Q: The target is a death-on-curing family protein from the Terrabacteria group: MEFPTLSDVLSIHRLIVAETGGQSGLRDQGLLESALKAAENRHYYEEADVIACAATYAYHLCMAHAFIDGNKRVAAAVSETFLLINGWQLRMENVALVDMFLKIADGALLRDAIEEAFRHHAVAIGG

The starting nanobody, numbered sequentially, is: DVQLVESGGGLVQPGGSLRLSCAASESLLSIFFIAWYRQGPGEQRELVAVISIIGKSNYADSVKGRFTISRDNAKNMVYLLMSNLRPEDTAVYYCNRLNQSPWGQGTQVTVSS

Folding the sequences together gives this model.
């Protein structure tokens, strides 16, 4: 299982801010590192699969508020990148994906529900 | 809005090679994922290769070891290098931002002896 590095996530955030015009800046690197470790620890200690780890990224990055701007978009981009590099594609319309991350940010969608949604929409590359 | 235009298709013999090109109308640095899909006659469109903004790639099992996706951010180009082509690789090939409308016209690849 391949995990994105801190450097990868910072690069993704930089590109998001450049595209949207939002304010750059990392508010708290410790919160970001903790969110990234949450997914890795689930794999290491709980034997979580790719889908479960992707949902863990989506939840914790979205809720960590580690960046000044772009936290939801970083969470979406990192979780989808993680899925793709580990052999999965999400068959979700962009509108549905945006709506899901809005609900995560509002506290209306919790980690187990995100995981179920990803399992429903994830298709193996080549499958 | 980013437009992606496919080119480089053609007729090739089995065992041959072909390089497809995907030209982006905007900087690739604003595009998180670009994938190559193909659609054979009467078939659904299938993902064959994907490359992320961080440069990592993945492939369908049917093309793994024969196809290579790459991106050239300076030229705003994504490529699909196809080697050891087989008749079953015959399809219209599309590049896309991960199954997002609208789709381009695609580029036809025909592998025939």
């Amino acid at each position: 299982m391949e995990f994105p590095t801190l450097s990868d996530v910072l690069s993704i955030h930089r590109l998001i801010v450049a595209e949207t015009g939002g304010q750059s800046g990392l508010r708290d690197q410790g919160l970001l590192e903790s969110a990234l470790k949450a997914a890795e620890n689930r794999h290491y200690y709980e034997e979580a699969d790719v889908i479960a780890c992707a949902a863990t990224y989506a939840y914790h990055l979205c809720m960590a508020h580690a960046f000044i701007d772009g936290n939801k978009r970083v969470a979406a981009a990192v979780s989808e990148t993680f899925l793709l590099i580990n052999g999965w594609q999400l068959r979700m319309e962009n509108v549905a994906l945006v709506d899901m991350f809005l609900k995560i940010a509002d506290g209306a969608l919790l980690r187990d529900a995100i995981e179920e949604a990803f399992r429903h929409h994830a298709v193996a590359i080549g499958g | 809005d980013v437009q992606l235009v496919e080119s480089g298709g053609g007729l090739v013999q089995p065992g041959g090679s072909l390089r497809l090109s995907c030209a982006a109308s905007e900087s690739l640095l604003s595009i998180f994922f670009i994938a190559w899909y193909r659609q054979g006659p009467g078939e659904q469109r299938e993902l064959v290769a994907v490359i992320s903004i961080i440069g990592k790639s993945n492939y369908a099992d049917s093309v793994k070891g024969r196809f290579t996706i790459s991106r050239d951010n300076a030229k705003n180009m994504v490529y699909l290098l196809m080697s050891n082509l087989r008749p079953e690789d015959t399809a219209v090939y599309y590049c896309n931002r991960l199954n997002q409308s609208p789709w381009g016209q695609g580029t036809q690849v025909t592998v025939s002896s």

A: All structures and shifts in binding here are predictions, not measurements.

Q: What does N58G/L98N do in the first trial?

A: It is expected to reduce affinity sharply. In the parent, binder Asn58 hydrogen-bonds to the backbone of target Leu84, and binder Leu98 rests against that same residue. The variant cannot be placed reliably, so blaming these contacts is only an inference.

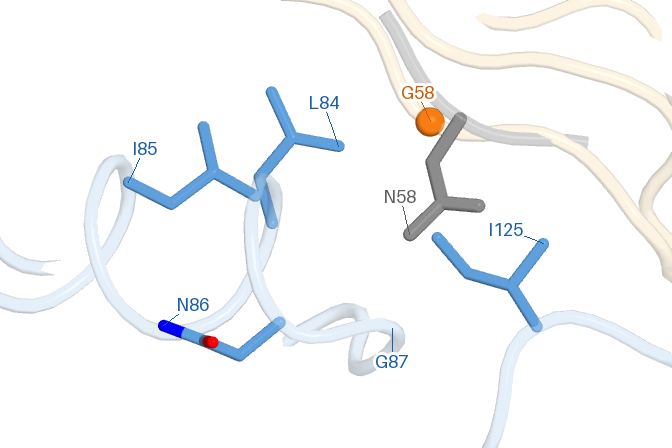
N58G near target Leu84 and Ile125, with the old side chain gray, the new residue orange and the target blue. Each close-up shows one of several predicted models, with close polar atoms joined by dashes; only those that persist from model to model count as bonds in the text.

Q: What about F33M/S52F/Q100E?

A: It underperforms in silico. Binder Phe52 gains contact with target Thr81, Leu84 and Ile85, but Met33 gives up target Glu80 and Thr81, and Glu100 loses glutamine's hydrogen bond to target Asn94.

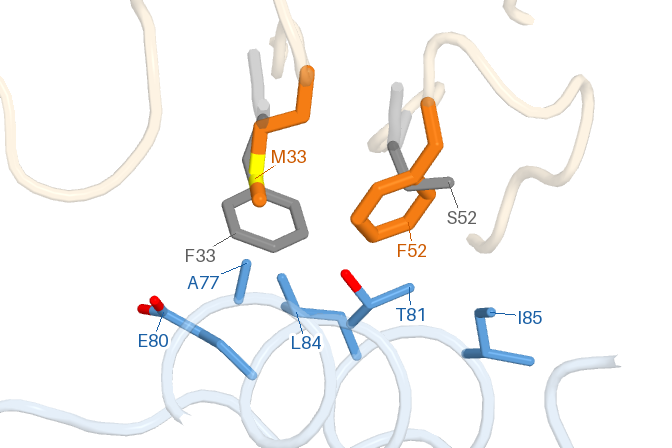
F33M/S52F beside target Glu80, Thr81, Leu84 and Ile85.

Q: And F32W/I54Y?

A: This is computed to be highly unfavorable, with no dependable binding arrangement. Binder Phe32 originally meets target Ile16 and Ala77, while Ile54 meets target Asp8 and Ile12. The larger replacements may not fit.

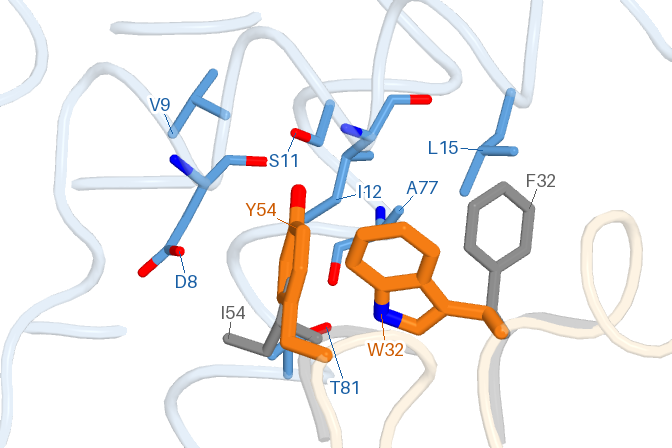
F32W/I54Y laid onto the parent's pose, near target Asp8, Ile12 and Ala77.

Q: How does F32L/N58D/Y59V fare?

A: It underperforms badly in silico, again without a trustworthy placement. Unlike binder Asn58, aspartate has no side-chain donor for the backbone of target Leu84, which may contribute.

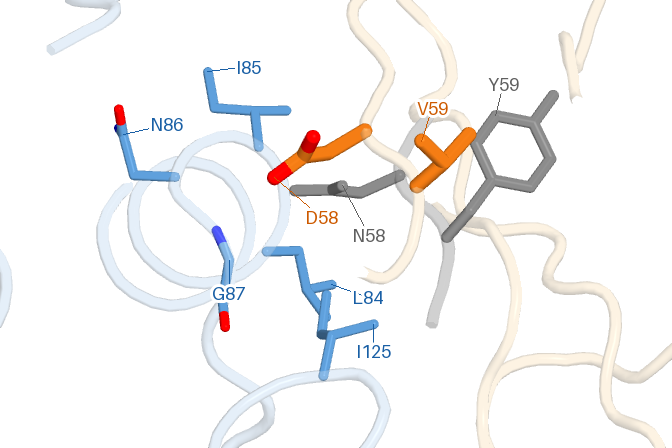
N58D/Y59V near target Leu84 and Ile125.

Q: What comes of F33W/L98M/Q100K?

A: It is expected to reduce affinity. Binder Trp33 lacks phenylalanine's contact with target Thr81, Met98 leaves target Leu84, and Lys100 drops the hydrogen bond to target Asn94. The starting design remains the parent.

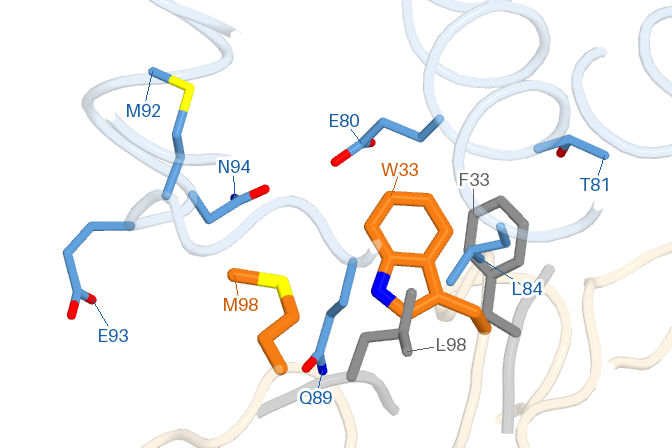
F33W/L98M among target Glu80, Thr81, Leu84 and Gln89.

Q: And I31L/K56Y/L98I?

A: It greatly outperforms in silico and becomes the parent. In CDR2, Lys56's salt bridge to target Glu2 gives way to a tyrosine that hydrogen-bonds to target Asp8 and lies against Thr81 and Ile85. A hydroxyl-tipped ring plausibly suits this partly polar, partly greasy patch.

Binder Leu31 newly reaches target Leu15 and Glu19, with a backbone hydrogen bond to Arg73, whereas binder Ile98 leaves target Leu84. The whole nanobody shifts too, so no single change can take the credit.

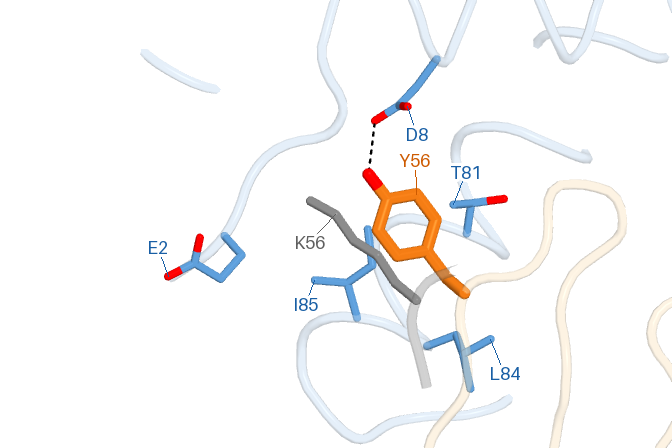
K56Y with target Glu2, Asp8, Thr81 and Ile85.

Q: What does F33L/S52N do on that background?

A: It is expected to enhance affinity, and both changes carry forward. Binder Ser52 only grazes target Thr81 and Leu84, while the longer Asn52 hydrogen-bonds to the first and sits against the second. Binder Leu33 keeps only target Glu80 among phenylalanine's partners, perhaps leaving room for the amide.

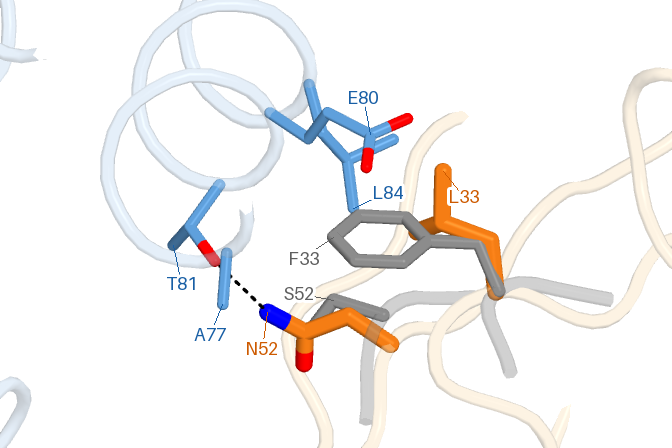
F33L/S52N beside target Glu80, Thr81 and Leu84.

Q: How about V50P/I54M/N99V?

A: The computed effect is strongly unfavorable. In CDR3, Asn99 hydrogen-bonds to the backbone of target Leu90 and Met92, which valine's side chain cannot do. Binder Met54 trades target Asp8 for Leu15, and Pro50, though still touching target Leu84, may strain its strand.

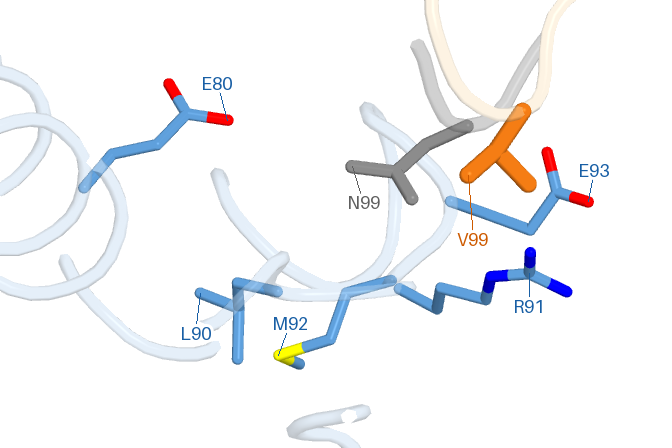
N99V near target Leu90, Arg91 and Met92.

Q: What happens with L28I/S30A/Q100E?

A: It outperforms the parent in silico and replaces it. Binder Glu100 hydrogen-bonds to target Asn94, which Gln100 by now only brushes, and binder Arg97 and Ile98 also engage that residue. Binder Ile28 makes no lasting contact, and Ala30 touches target Glu19 as serine does. This suggests a gain in CDR3, although Q100E is not isolated and forms no such bond in the second trial.

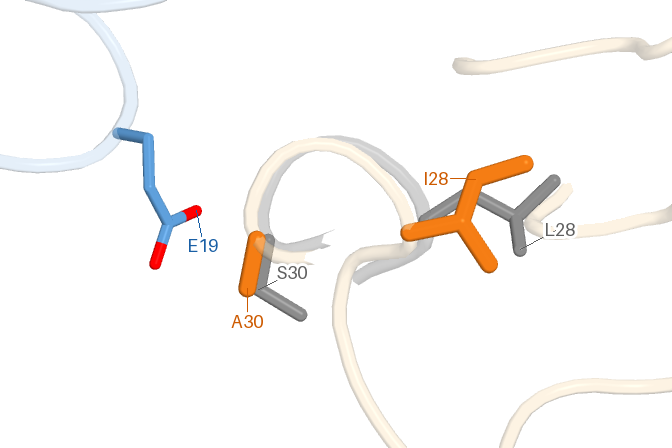
S30A/L28I with target Glu19.

Q: And F32Y/N52L/Y59N?

A: A large drop in affinity is expected. The nanobody shifts, and binder Tyr32 gains a hydrogen bond to target Glu80, but Leu52 loses the one to target Thr81. Leucine is about asparagine's size, so the missing polar group may matter.

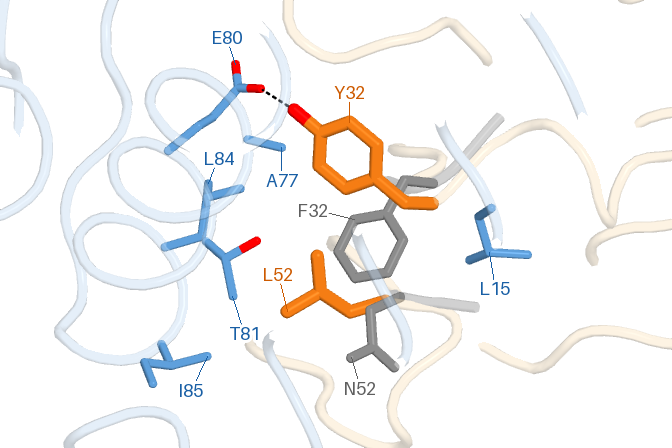
F32Y/N52L near target Glu80 and Thr81, with the parent laid onto the new pose.

Q: What about A30S/Y56I/N99D?

A: It is computed to be very unfavorable. Binder Asp99 gains a salt bridge to target Arg91 but forfeits the hydrogen bonds to the neighboring backbone. Binder Ile56 retains target Ile85 while losing Asp8 and Thr81. The charge pair apparently cannot repay these losses.

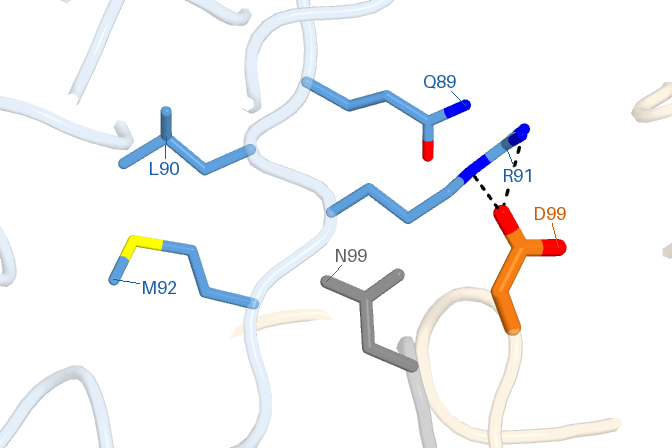
N99D beside target Leu90, Arg91 and Met92.

Q: How does I53W/I54Y/Y59L compare?

A: It underperforms in silico. Binder Trp53 adds target Glu19, and Tyr54 leaves target Asp8 and Ser11 for Leu15, Ile16 and Ala77. The nanobody moves and CDR1 sheds contacts, so the bulky rings may be displacing that loop.

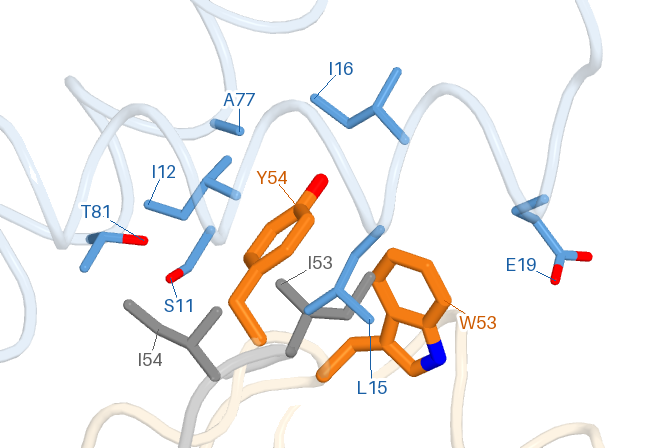
I54Y/I53W among target Ile12, Leu15, Ile16 and Glu19.

Q: What if L33F/N52S restores the original residues?

A: That is expected to reduce affinity greatly. Binder Phe33 regains target Thr81 and Leu84, but Ser52 lacks the hydrogen bond to target Thr81. This supports the binder's Leu33 and Asn52 as a pair, without separating their contributions.

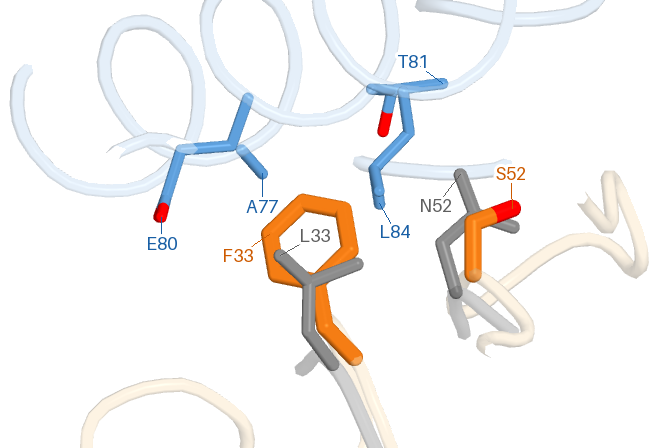
L33F/N52S beside target Glu80, Thr81 and Leu84.

Q: And S27N/N52G/Y59R?

A: The computed result is unfavorable. Hydrogen bonds disappear between binder Ser27 and target Glu19, and between binder Asn52 and target Thr81. Binder Arg59, like tyrosine, merely skims target Ile125 and Gly126.

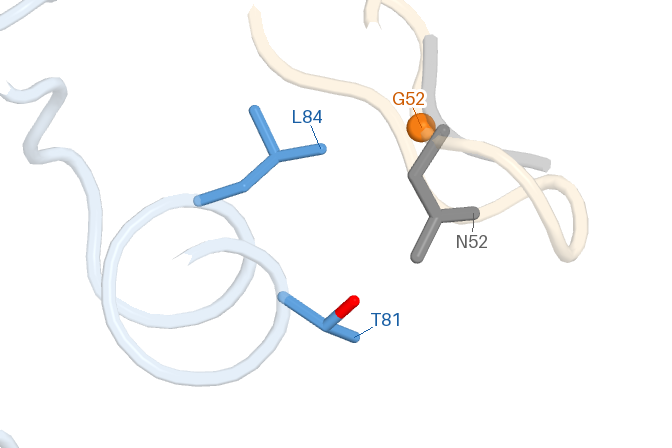
N52G with target Thr81 and Leu84.

Q: What does L33F/I98L/E100Q do?

A: It underperforms heavily in silico. Binder Phe33 adds contact with target Leu84, but the hydrogen bonds to target Asn94 from binder Glu100 and the Ile98 backbone vanish. Isoleucine's branching may help position this loop.

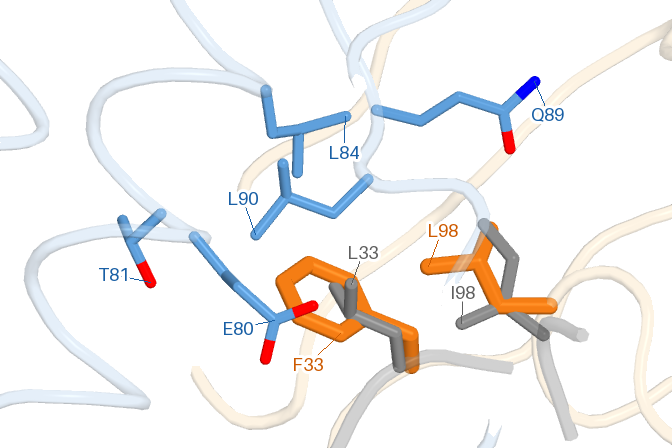
L33F/I98L near target Glu80, Leu84 and Gln89.

Q: And F32W/I54A/E100L?

A: It is expected to reduce affinity substantially. Binder Trp32 meets target Ala77 just as phenylalanine does, while the short Ala54 loses target Asp8 and Ser11, and the nonpolar Leu100 loses the hydrogen bond to target Asn94.

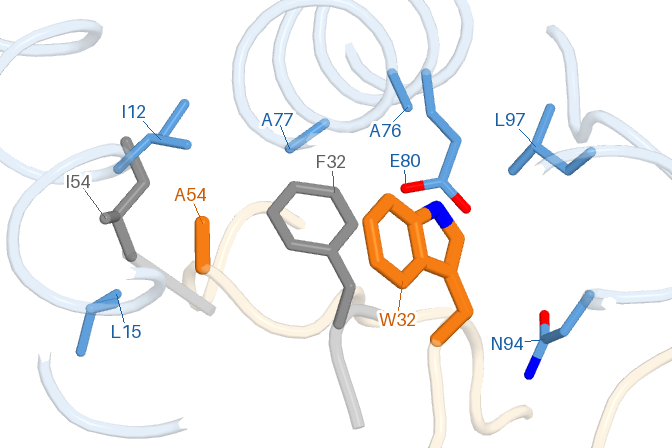
F32W/I54A near target Ile12, Leu15 and Ala77.

Q: Which design is best overall?

A: The one combining I31L/K56Y/L98I, F33L/S52N and L28I/S30A/Q100E far outperforms the start in silico, with a confidently predicted interface: DVQLVESGGGLVQPGGSLRLSCAASESILALFLIAWYRQGPGEQRELVAVINIIGYSNYADSVKGRFTISRDNAKNMVYLLMSNLRPEDTAVYYCNRINESPWGQGTQVTVSS

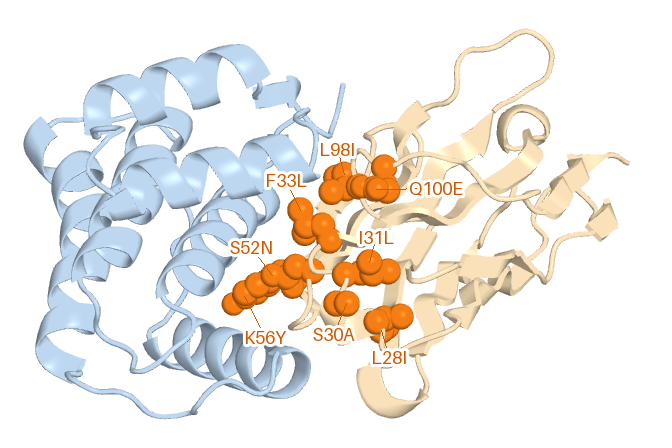
The final complex, with the target pale blue, the binder pale orange and side chains that differ from the start as orange spheres.

Q: What does this target want from a binder?

A: The predictions favor well-placed hydrogen bonds amid moderately sized hydrophobic side chains, though grouped changes make each position's role an inference. In CDR2, that means Tyr56 for target Asp8, Asn52 for target Thr81 and Asn58 for the target's Leu84 backbone, with isoleucines at binder positions 53 and 54 covering target Leu15 and Ile12.

In CDR3, they favor Asn99 against the backbone of target Leu90 and Met92, and Ile98 with Glu100 at target Asn94. In CDR1, they favor Ser27 at target Glu19, Phe32 at target Ala77 and Leu33 at target Glu80.

They disfavor designs with larger rings at binder positions 32, 33, 53 and 54, and those that surrender the binder's Asn52, Asn58 or Asn99, even when a new contact or salt bridge appears in exchange.